# Designing a nanobody against a LysR family regulator

The site on this LysR family transcriptional regulator from Gammaproteobacteria poses a mixed chemical problem. Helices, a short loop and an exposed strand place nonpolar side chains beside charged ones, so a binder must cover greasy surface without leaving polar groups stranded.

All structures and outcomes here are computed predictions, presumably reasonable guesses but not measured results.

Target sequence: MSKLRQMEVFVAVVEAGSFAEAAVQVGMSAVMVGRHIQSLETALNTRLIQRTTRRQSVTGEGRLFYAEAKTALEQIEYAFKRVEASPPTDPAACCA

Starting nanobody (VHH): DVQLVESGGGLVQPGGSLRLSCAASGRTFSSLSFGWFRQAPGKAREFVVAINKYDMTLDAVSLEGRFTISRDNAKNTVYLQINSLRPEDTAVYYCASGLTNSLLALERESSYDYWGQGTLVTVSS

The two are predicted to dock like this:
């Protein structure tokens, strides 16, 4: 599991508000969504989502990481779209 | 329409605990999200905690996990458990409901269509 994919899965959970809904969006099982988030938490050495038998909640760290992850993912997406739609020689000054 | 009635407010001592209730009337309780907000005297209303229809929650970072939201779909009631009460927790506490399930959206007042009248919590100093 790549860090990028782990970030995508976490962002999808926060935005959908559900492990099951995020699983549909990212094309995997809800179990695999959970494993991606667990791997991300291990890499970050922190809990992003507190899970108990009674409830699930986004932690303060999860909220902070979401902001950073969302920005990073948007920048990656922007880079791909610039090249795919219009492969300019000077993207900073390109009119298209 | 959804109607929300808060109860359980009152005078408490520092370090104590209190559970607020929000009774919701309407046939769509299980499809709603709920949030708790509070307004201290002379301050703007602020987000406390929320729960979406999938039982995922969002807490205000500054409140250090002392506030826990829960819902009972069978009783059409949302609860706010407040632990380790401090004088700065003195405020009117409001229950709100809406249809938004995205977790970060739950902290915004604009995500909620229905609001209760509020219940006063006073923590003695």
């Amino acid at each position: 599991m790549s860090k990028l994919r782990q970030m995508e899965v976490f962002v999808a959970v926060v935005e959908a508000g559900s492990f099951a809904e995020a699983a549909v969006q990212v094309g995997m099982s809800a179990v695999m969504v959970g494993r991606h988030i667990q791997s991300l938490e291990t890499a970050l050495n922190t809990r992003l989502i507190q899970r108990t038998t009674r409830r699930q909640s986004v932690t303060g760290e999860g909220r902070l990481f979401y902001a950073e992850a969302k920005t990073a993912l948007e920048q990656i997406e922007y880079a791909f779209k610039r090249v795919e739609a219009s492969p300019p020689t000077d993207p900073a000054a390109c009119c298209a | 329409d959804v109607q929300l009635v808060e109860s359980g407010g009152g005078l408490v001592q520092p370090g104590g605990s209190l559970r607020l209730s929000c009774a919701a009337s309407g046939r769509t309780f299980s499809s709603l999200s709920f949030g708790w907000f509070r307004q201290a005297p002379g301050k703007a209303r602020e987000f406390v905690v929320a729960i979406n229809k999938y039982d995922m929650t969002l807490d205000a970072v500054s409140l250090e996990g002392r506030f826990t939201i829960s819902r009972d779909n069978a009783k059409n009631t949302v609860y706010l458990q407040i632990n380790s009460l401090r004088p700065e927790d003195t405020a009117v506490y409001y229950c709100a409901s809406g249809l938004t399930n995205s977790l970060l959206a739950l902290e915004r007042e604009s995500s909620y269509d229905y609001w209760g009248q509020g219940t006063l919590v006073t923590v003695s100093s």

Residues are numbered sequentially along each chain, with no antibody numbering scheme. Each variant is built on, and compared with, the best design so far.

## The CDR loops around target residues 14 to 21

The first variant has asparagine in place of the binder's Asp55 and arginine in place of Ser102. Asp55 only grazes the target's Arg55 and Gln56, while Ser102 rests on the target's Glu15 and hydrogen-bonds to its backbone. The variant ranks far lower, with no reliable bound arrangement. Arginine may be too long for this spot, though either mutation could be responsible.

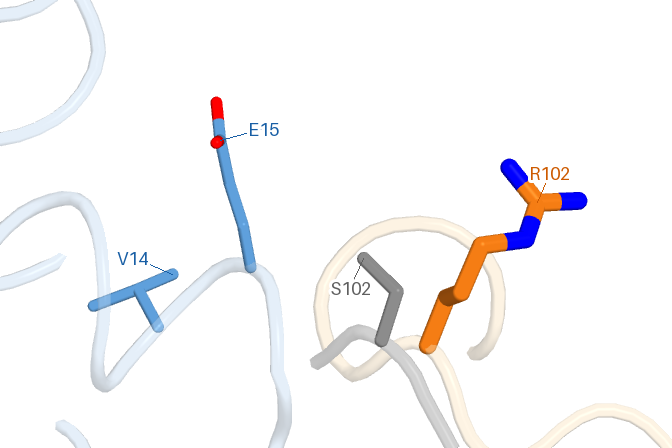
Arginine in place of Ser102 near the target's Val14 and Glu15, with the old side chain gray, the new one orange and target residues blue. Throughout, dashed lines are the polar contacts of just the one model drawn; the discussion ignores those that don't recur across predictions.

Next comes glycine in place of the binder's Tyr54, whose ring lies against the target's Ser18 and Glu21. This is expected to hurt badly, and the model finds no convincing complex. Glycine removes the ring and loosens the backbone, probably costing CDR2 an anchor.

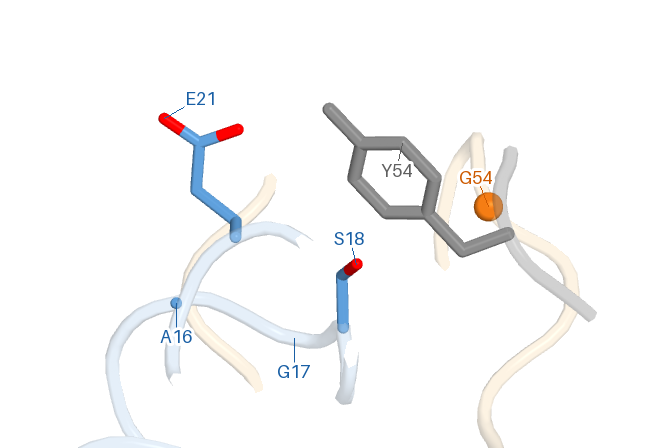
Glycine in place of Tyr54, with the target's Gly17, Ser18 and Glu21.

Threonine in place of the binder's Leu99, which has no lasting target contact, is paired with asparagine in place of Ser102, the partner of the target's Glu15. The pair ranks higher and is carried forward. Thr99 makes no steady contact either, and Asn102 leans on Glu15 without serine's hydrogen bond. The contacts do not explain the gain.

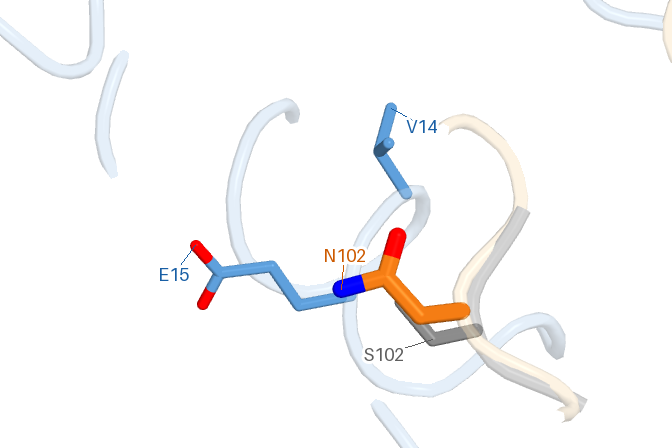
Asparagine in place of Ser102, beside the target's Val14 and Glu15.

The next variant puts arginine in place of the binder's Leu103 and phenylalanine in place of Leu104. Leu103 shares a backbone hydrogen bond with the target's Val14 and contacts Val14, Gly17 and Val58; Leu104 touches Val14, Arg63 and Tyr66. Predicted binding is far worse, and the placement becomes uncertain. A charge among valines is a plausible cause, as is the added bulk at 104.

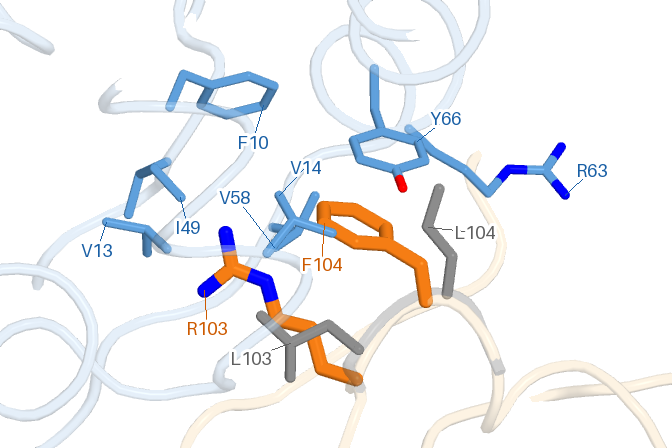
Arginine and phenylalanine in place of Leu103 and Leu104, laid onto the earlier pose near the target's Val14, Val58, Arg63 and Tyr66.

## The target's strand and the neighboring surface

The binder's Thr57 pairs backbone to backbone with the target's Gln56 and Val58 and touches its Ser57. With glutamate in place of Thr57, the modelled interface improves, giving a new best design so far. Glu57 preserves those contacts and lies along the target's Arg55, forming a salt bridge. That charge pairing likely supplies the gain.

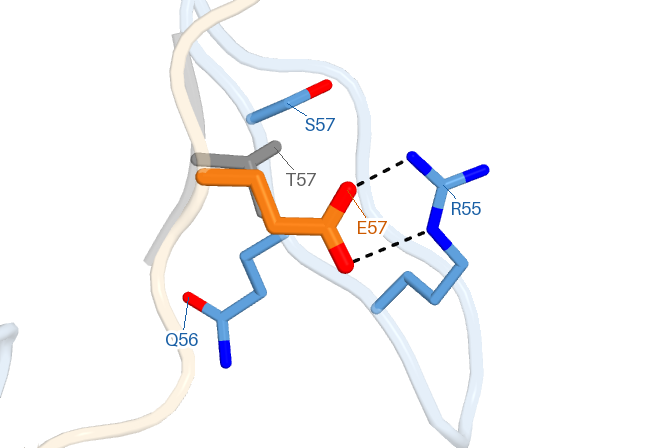
Glutamate in place of Thr57, with the target's Arg55, Gln56 and Ser57.

In CDR3, lysine in place of Asn102 and asparagine in place of Leu103 alter the contacts with the target's Glu15 and with its Val14, Gly17 and Val58, respectively. The variant falls far behind in the prediction, without a dependable pose. An amide would be poorly satisfied among valines, and lysine may fit badly too.

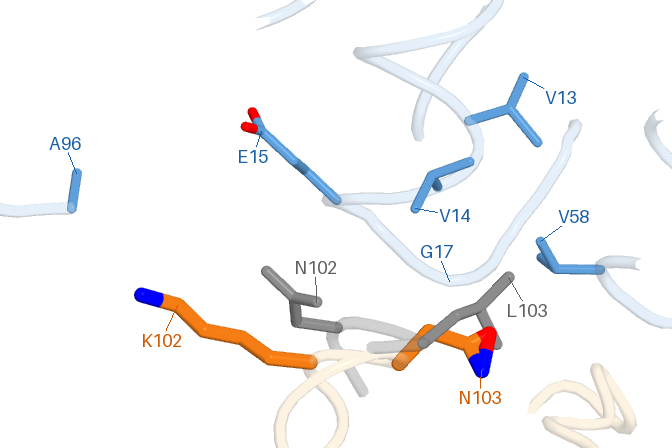
Lysine and asparagine in place of Asn102 and Leu103, near the target's Val14, Glu15, Gly17 and Val58.

Another variant combines lysine in place of the binder's Tyr54, which covers the target's Ser18 and Glu21, with isoleucine in place of Leu103, on the valine patch. It ranks lower. Lys54 touches Ser18 and forms a salt bridge with Glu21, Ile103 loses Gly17, and the binder's Leu58 leaves the target's Arg63. An exposed salt bridge may be a poor trade for a ring, but the mutations are not separated.

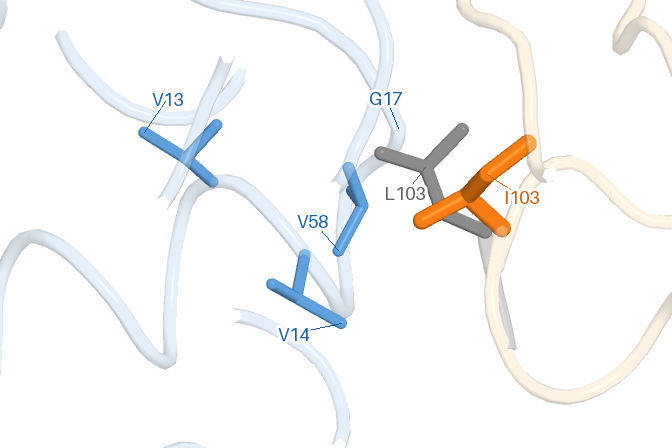
Isoleucine in place of Leu103, with the target's Val13, Val14, Gly17 and Val58.

The binder's Met56 reaches the target's Val13, Gly17, Ser18, Phe19, Ile49 and Gln56, while Glu57 holds the salt bridge to Arg55. Leucine in place of Met56, with tyrosine in place of Glu57, is predicted to bind much worse. Leu56 retains only Gly17 and Gln56; Tyr57 keeps the strand pairing and lies on Arg55 with no salt bridge. Both shorter reach and lost charge could contribute.

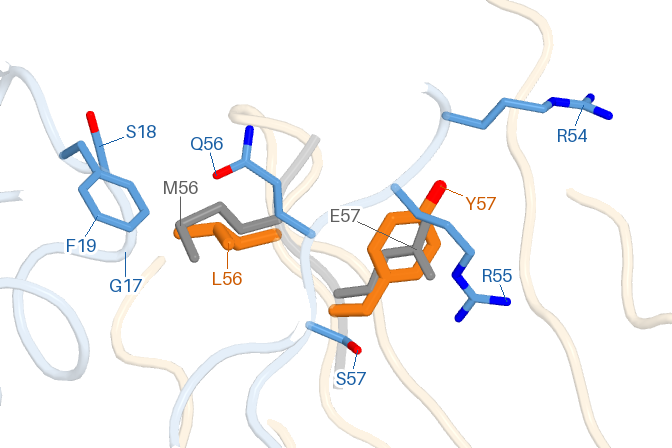
Leucine and tyrosine in place of Met56 and Glu57, with the target's Gly17, Phe19, Arg55 and Gln56.

## The helix around Val14 and the adjoining loop

Arginine in place of the binder's Asn102, which sits against the target's Glu15, is now tried alone. It ranks far lower. Arg102 merely brushes Val14, Glu15 and Tyr66, and the binder's Leu103 loses the target's Val58. Opposite charges yield no salt bridge here, perhaps because the long side chain displaces the loop.

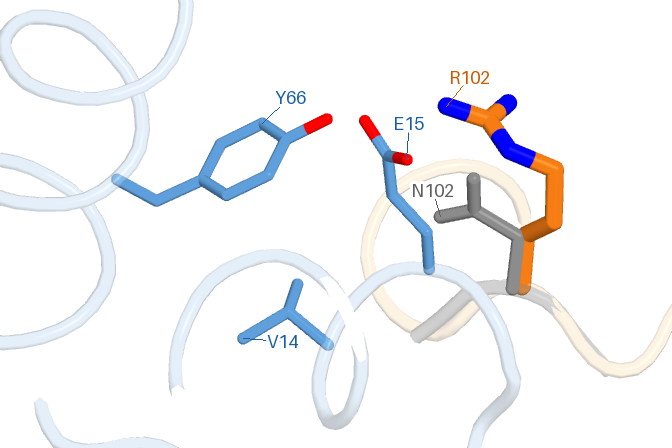
Arginine in place of Asn102, near the target's Val14, Glu15 and Tyr66.

Glycine in place of the binder's Asp55, which skims the target's Gln56, is combined with isoleucine in place of Leu103, which contacts Val14, Gly17 and Val58. The variant comes out ahead in the prediction, and both mutations stay. Gly55 remains peripheral, Ile103 keeps only its packing and hydrogen bond with Val14, and the binder's Asn102 gains a backbone hydrogen bond with Glu15. Glycine may ease the CDR2 turn, or isoleucine may reseat CDR3.

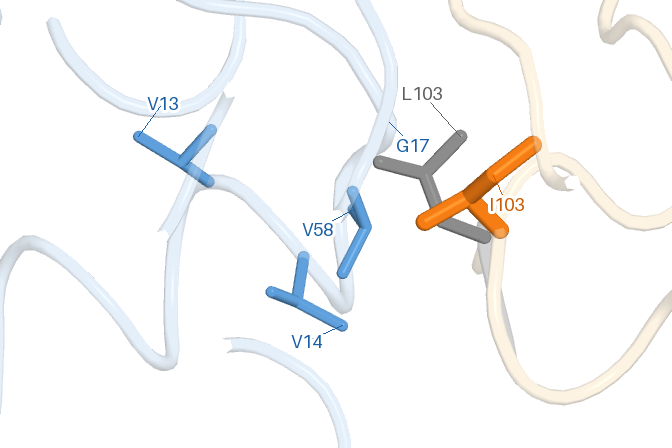
Isoleucine in place of Leu103, shown against the target's Val14, Gly17 and Val58.

Serine in place of the binder's Asn102, now bonded to the target's Glu15, accompanies lysine in place of Leu104, which touches Val14, Arg63 and Tyr66. The modelled interface deteriorates sharply, leaving no trustworthy pose. Lysine would bring positive charge into a largely nonpolar spot beside Arg63, although serine may share the blame.

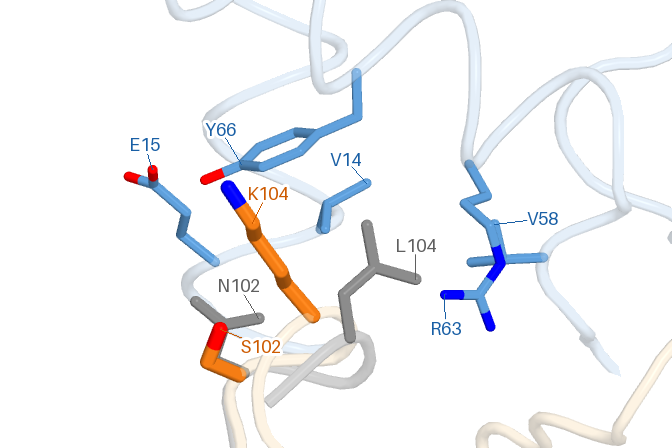
Serine and lysine in place of Asn102 and Leu104, laid onto the earlier pose near the target's Glu15, Arg63 and Tyr66.

The binder's Asn101 lightly touches target residues 14 to 17, and Ile103 holds Val14. Aspartate in place of Asn101, with phenylalanine in place of Ile103, is expected to hurt. Asp101 stays marginal, while Phe103 moves onto Gly17 and Val58 and switches its backbone bond to Glu15. The binder's Asn102 loses Glu15, and its Leu104 loses the target's Arg63, which the binder's Val61 now touches. The ring may shift the loop, and aspartate may repel Glu15.

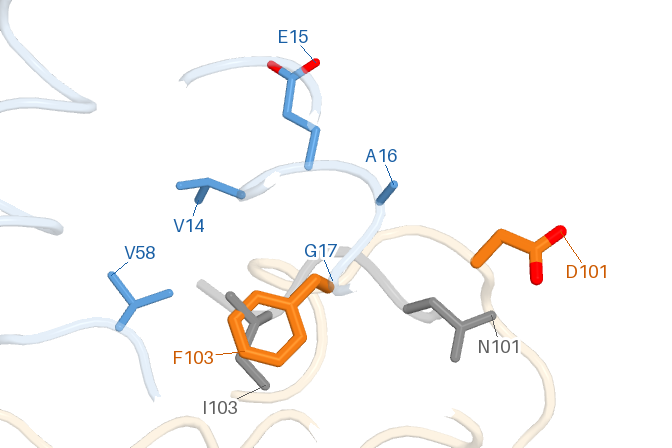
Aspartate and phenylalanine in place of Asn101 and Ile103, with the target's Val14, Glu15, Gly17 and Val58.

In CDR2, Asn52 hydrogen-bonds to the backbone of the target's Gly17, and Met56 contacts Gly17, Phe19 and Gln56. A variant with lysine in place of Asn52 and tyrosine in place of Met56 ranks far lower and cannot be placed with confidence. Both replacements are larger, so crowding near Gly17 is plausible.

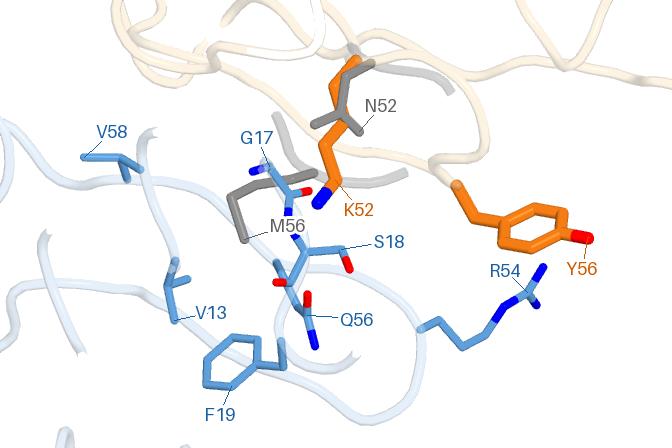
Lysine and tyrosine in place of Asn52 and Met56, laid onto the earlier pose near the target's Gly17, Phe19 and Gln56.

Serine in place of the binder's Asn101, at the fringe of target residues 14 to 17, leaves the ranking about the same and is not kept. Ser101 hydrogen-bonds to the backbone of Ala16, but an exposed bond probably gains little over one to water.

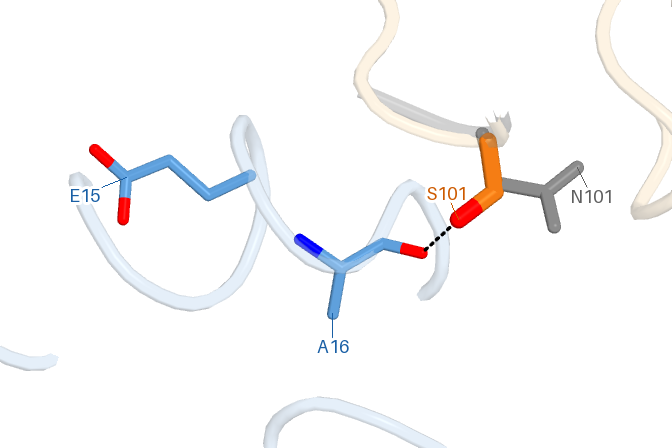
Serine in place of Asn101, beside the target's Glu15 and Ala16.

Phenylalanine in place of the binder's Tyr54, on the target's Ser18 and Glu21, comes with leucine in place of the peripheral Asn101. Predicted binding hardly changes, and neither is adopted. Phe54 keeps the ring contacts and adds Gly17, Leu101 remains marginal, and the binder's Asn102 and Leu104 pick up Val14 and Val58, respectively. Tyrosine's hydroxyl appears dispensable.

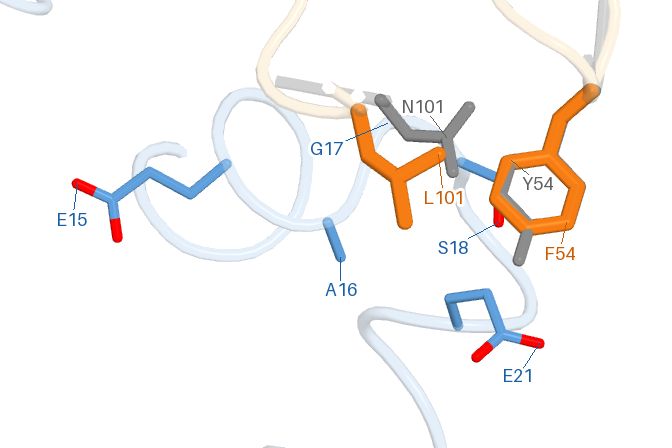
Phenylalanine and leucine in place of Tyr54 and Asn101, with the target's Glu15, Gly17, Ser18 and Glu21.

Tryptophan in place of the binder's Asn102, the backbone partner of the target's Glu15, comes out far behind in the prediction. Trp102 spreads over Val14, Glu15 and Tyr66 but loses the hydrogen bond. As with arginine, bulk seems to prevent close seating of the loop.

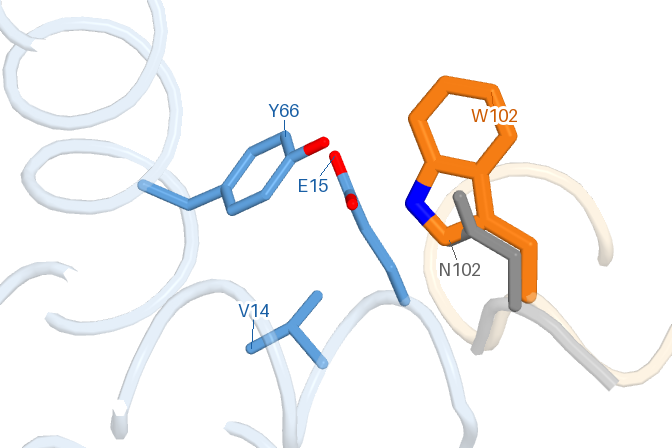
Tryptophan in place of Asn102, with the target's Val14, Glu15 and Tyr66.

## The patch around Val14, Val58 and Arg63

Threonine in place of the binder's Glu57, which bridges to the target's Arg55, is paired with phenylalanine in place of Leu58, which scarcely reaches the target's Val58 and Arg63. This ranks higher and becomes the best design so far. Thr57 keeps the strand pairing without the salt bridge, and Phe58 settles onto Val58 and Arg63. The binder's Tyr54, Leu104 and Glu107 also gain packing on Gly17, Val58 and Arg63, respectively. Since threonine earlier trailed glutamate, the ring probably drives the gain, though it is never tested alone.

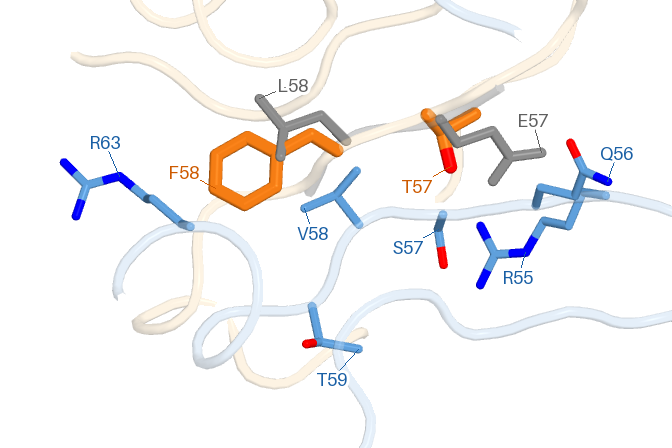
Threonine and phenylalanine in place of Glu57 and Leu58, with the target's Arg55, Val58 and Arg63.

Serine in place of the binder's Asn102 and leucine in place of Ile103 restore the starting residues opposite the target's Glu15 and Val14. The variant is predicted to bind much worse. Ser102 hardly reaches Glu15, and Leu103 keeps only its backbone bond to Val14. The binder's Leu104 loses Val58 and Arg63, and Tyr54 loses Gly17, although Met56 gains Val13. The starting design accommodates this same pair, so its fit apparently depends on the surrounding residues.

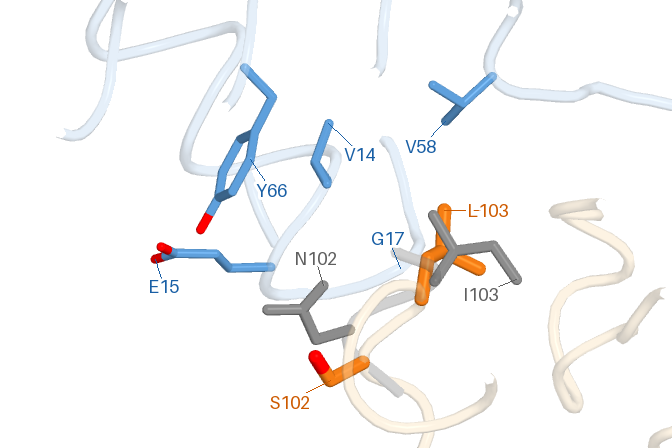
Serine and leucine in place of Asn102 and Ile103, with the target's Val14, Glu15 and Val58.

## What the target asks of a binder

The best design overall carries Gly55, Phe58, Thr99, Asn102 and Ile103, with threonine back at 57. It ranks far above the start and has a confidently predicted interface.

Final sequence: DVQLVESGGGLVQPGGSLRLSCAASGRTFSSLSFGWFRQAPGKAREFVVAINKYGMTFDAVSLEGRFTISRDNAKNTVYLQINSLRPEDTAVYYCASGTTNNILALERESSYDYWGQGTLVTVSS

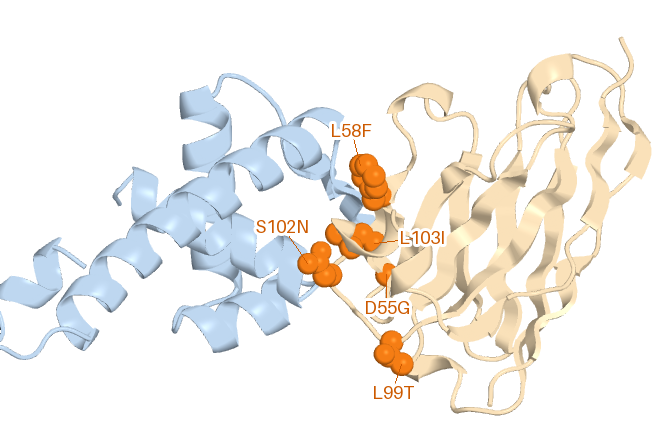
The final complex, with the target pale blue, the binder pale orange and side chains that differ from the start as orange spheres.

In CDR2, the predictions favor Asn52 bonded to the target's Gly17, an aromatic ring at 54 over Ser18 and Glu21, and a flexible methionine at 56 reaching Phe19. Binder position 57 pairs with the target's strand through its backbone, and glutamate there can add a salt bridge to Arg55. Phenylalanine at 58 suits the target's Val58 and Arg63.

In CDR3, they favor a compact asparagine at 102 against the target's Glu15, aliphatic residues at 103 and 104 around Val14, and Glu107 paired with Arg63. Position 101 appears tolerant. They disfavor removing the ring at 54, placing bulky residues at 102 and, on evidence from paired mutations only, enlarging 52 and 56 or putting polar or charged groups at 103 and 104.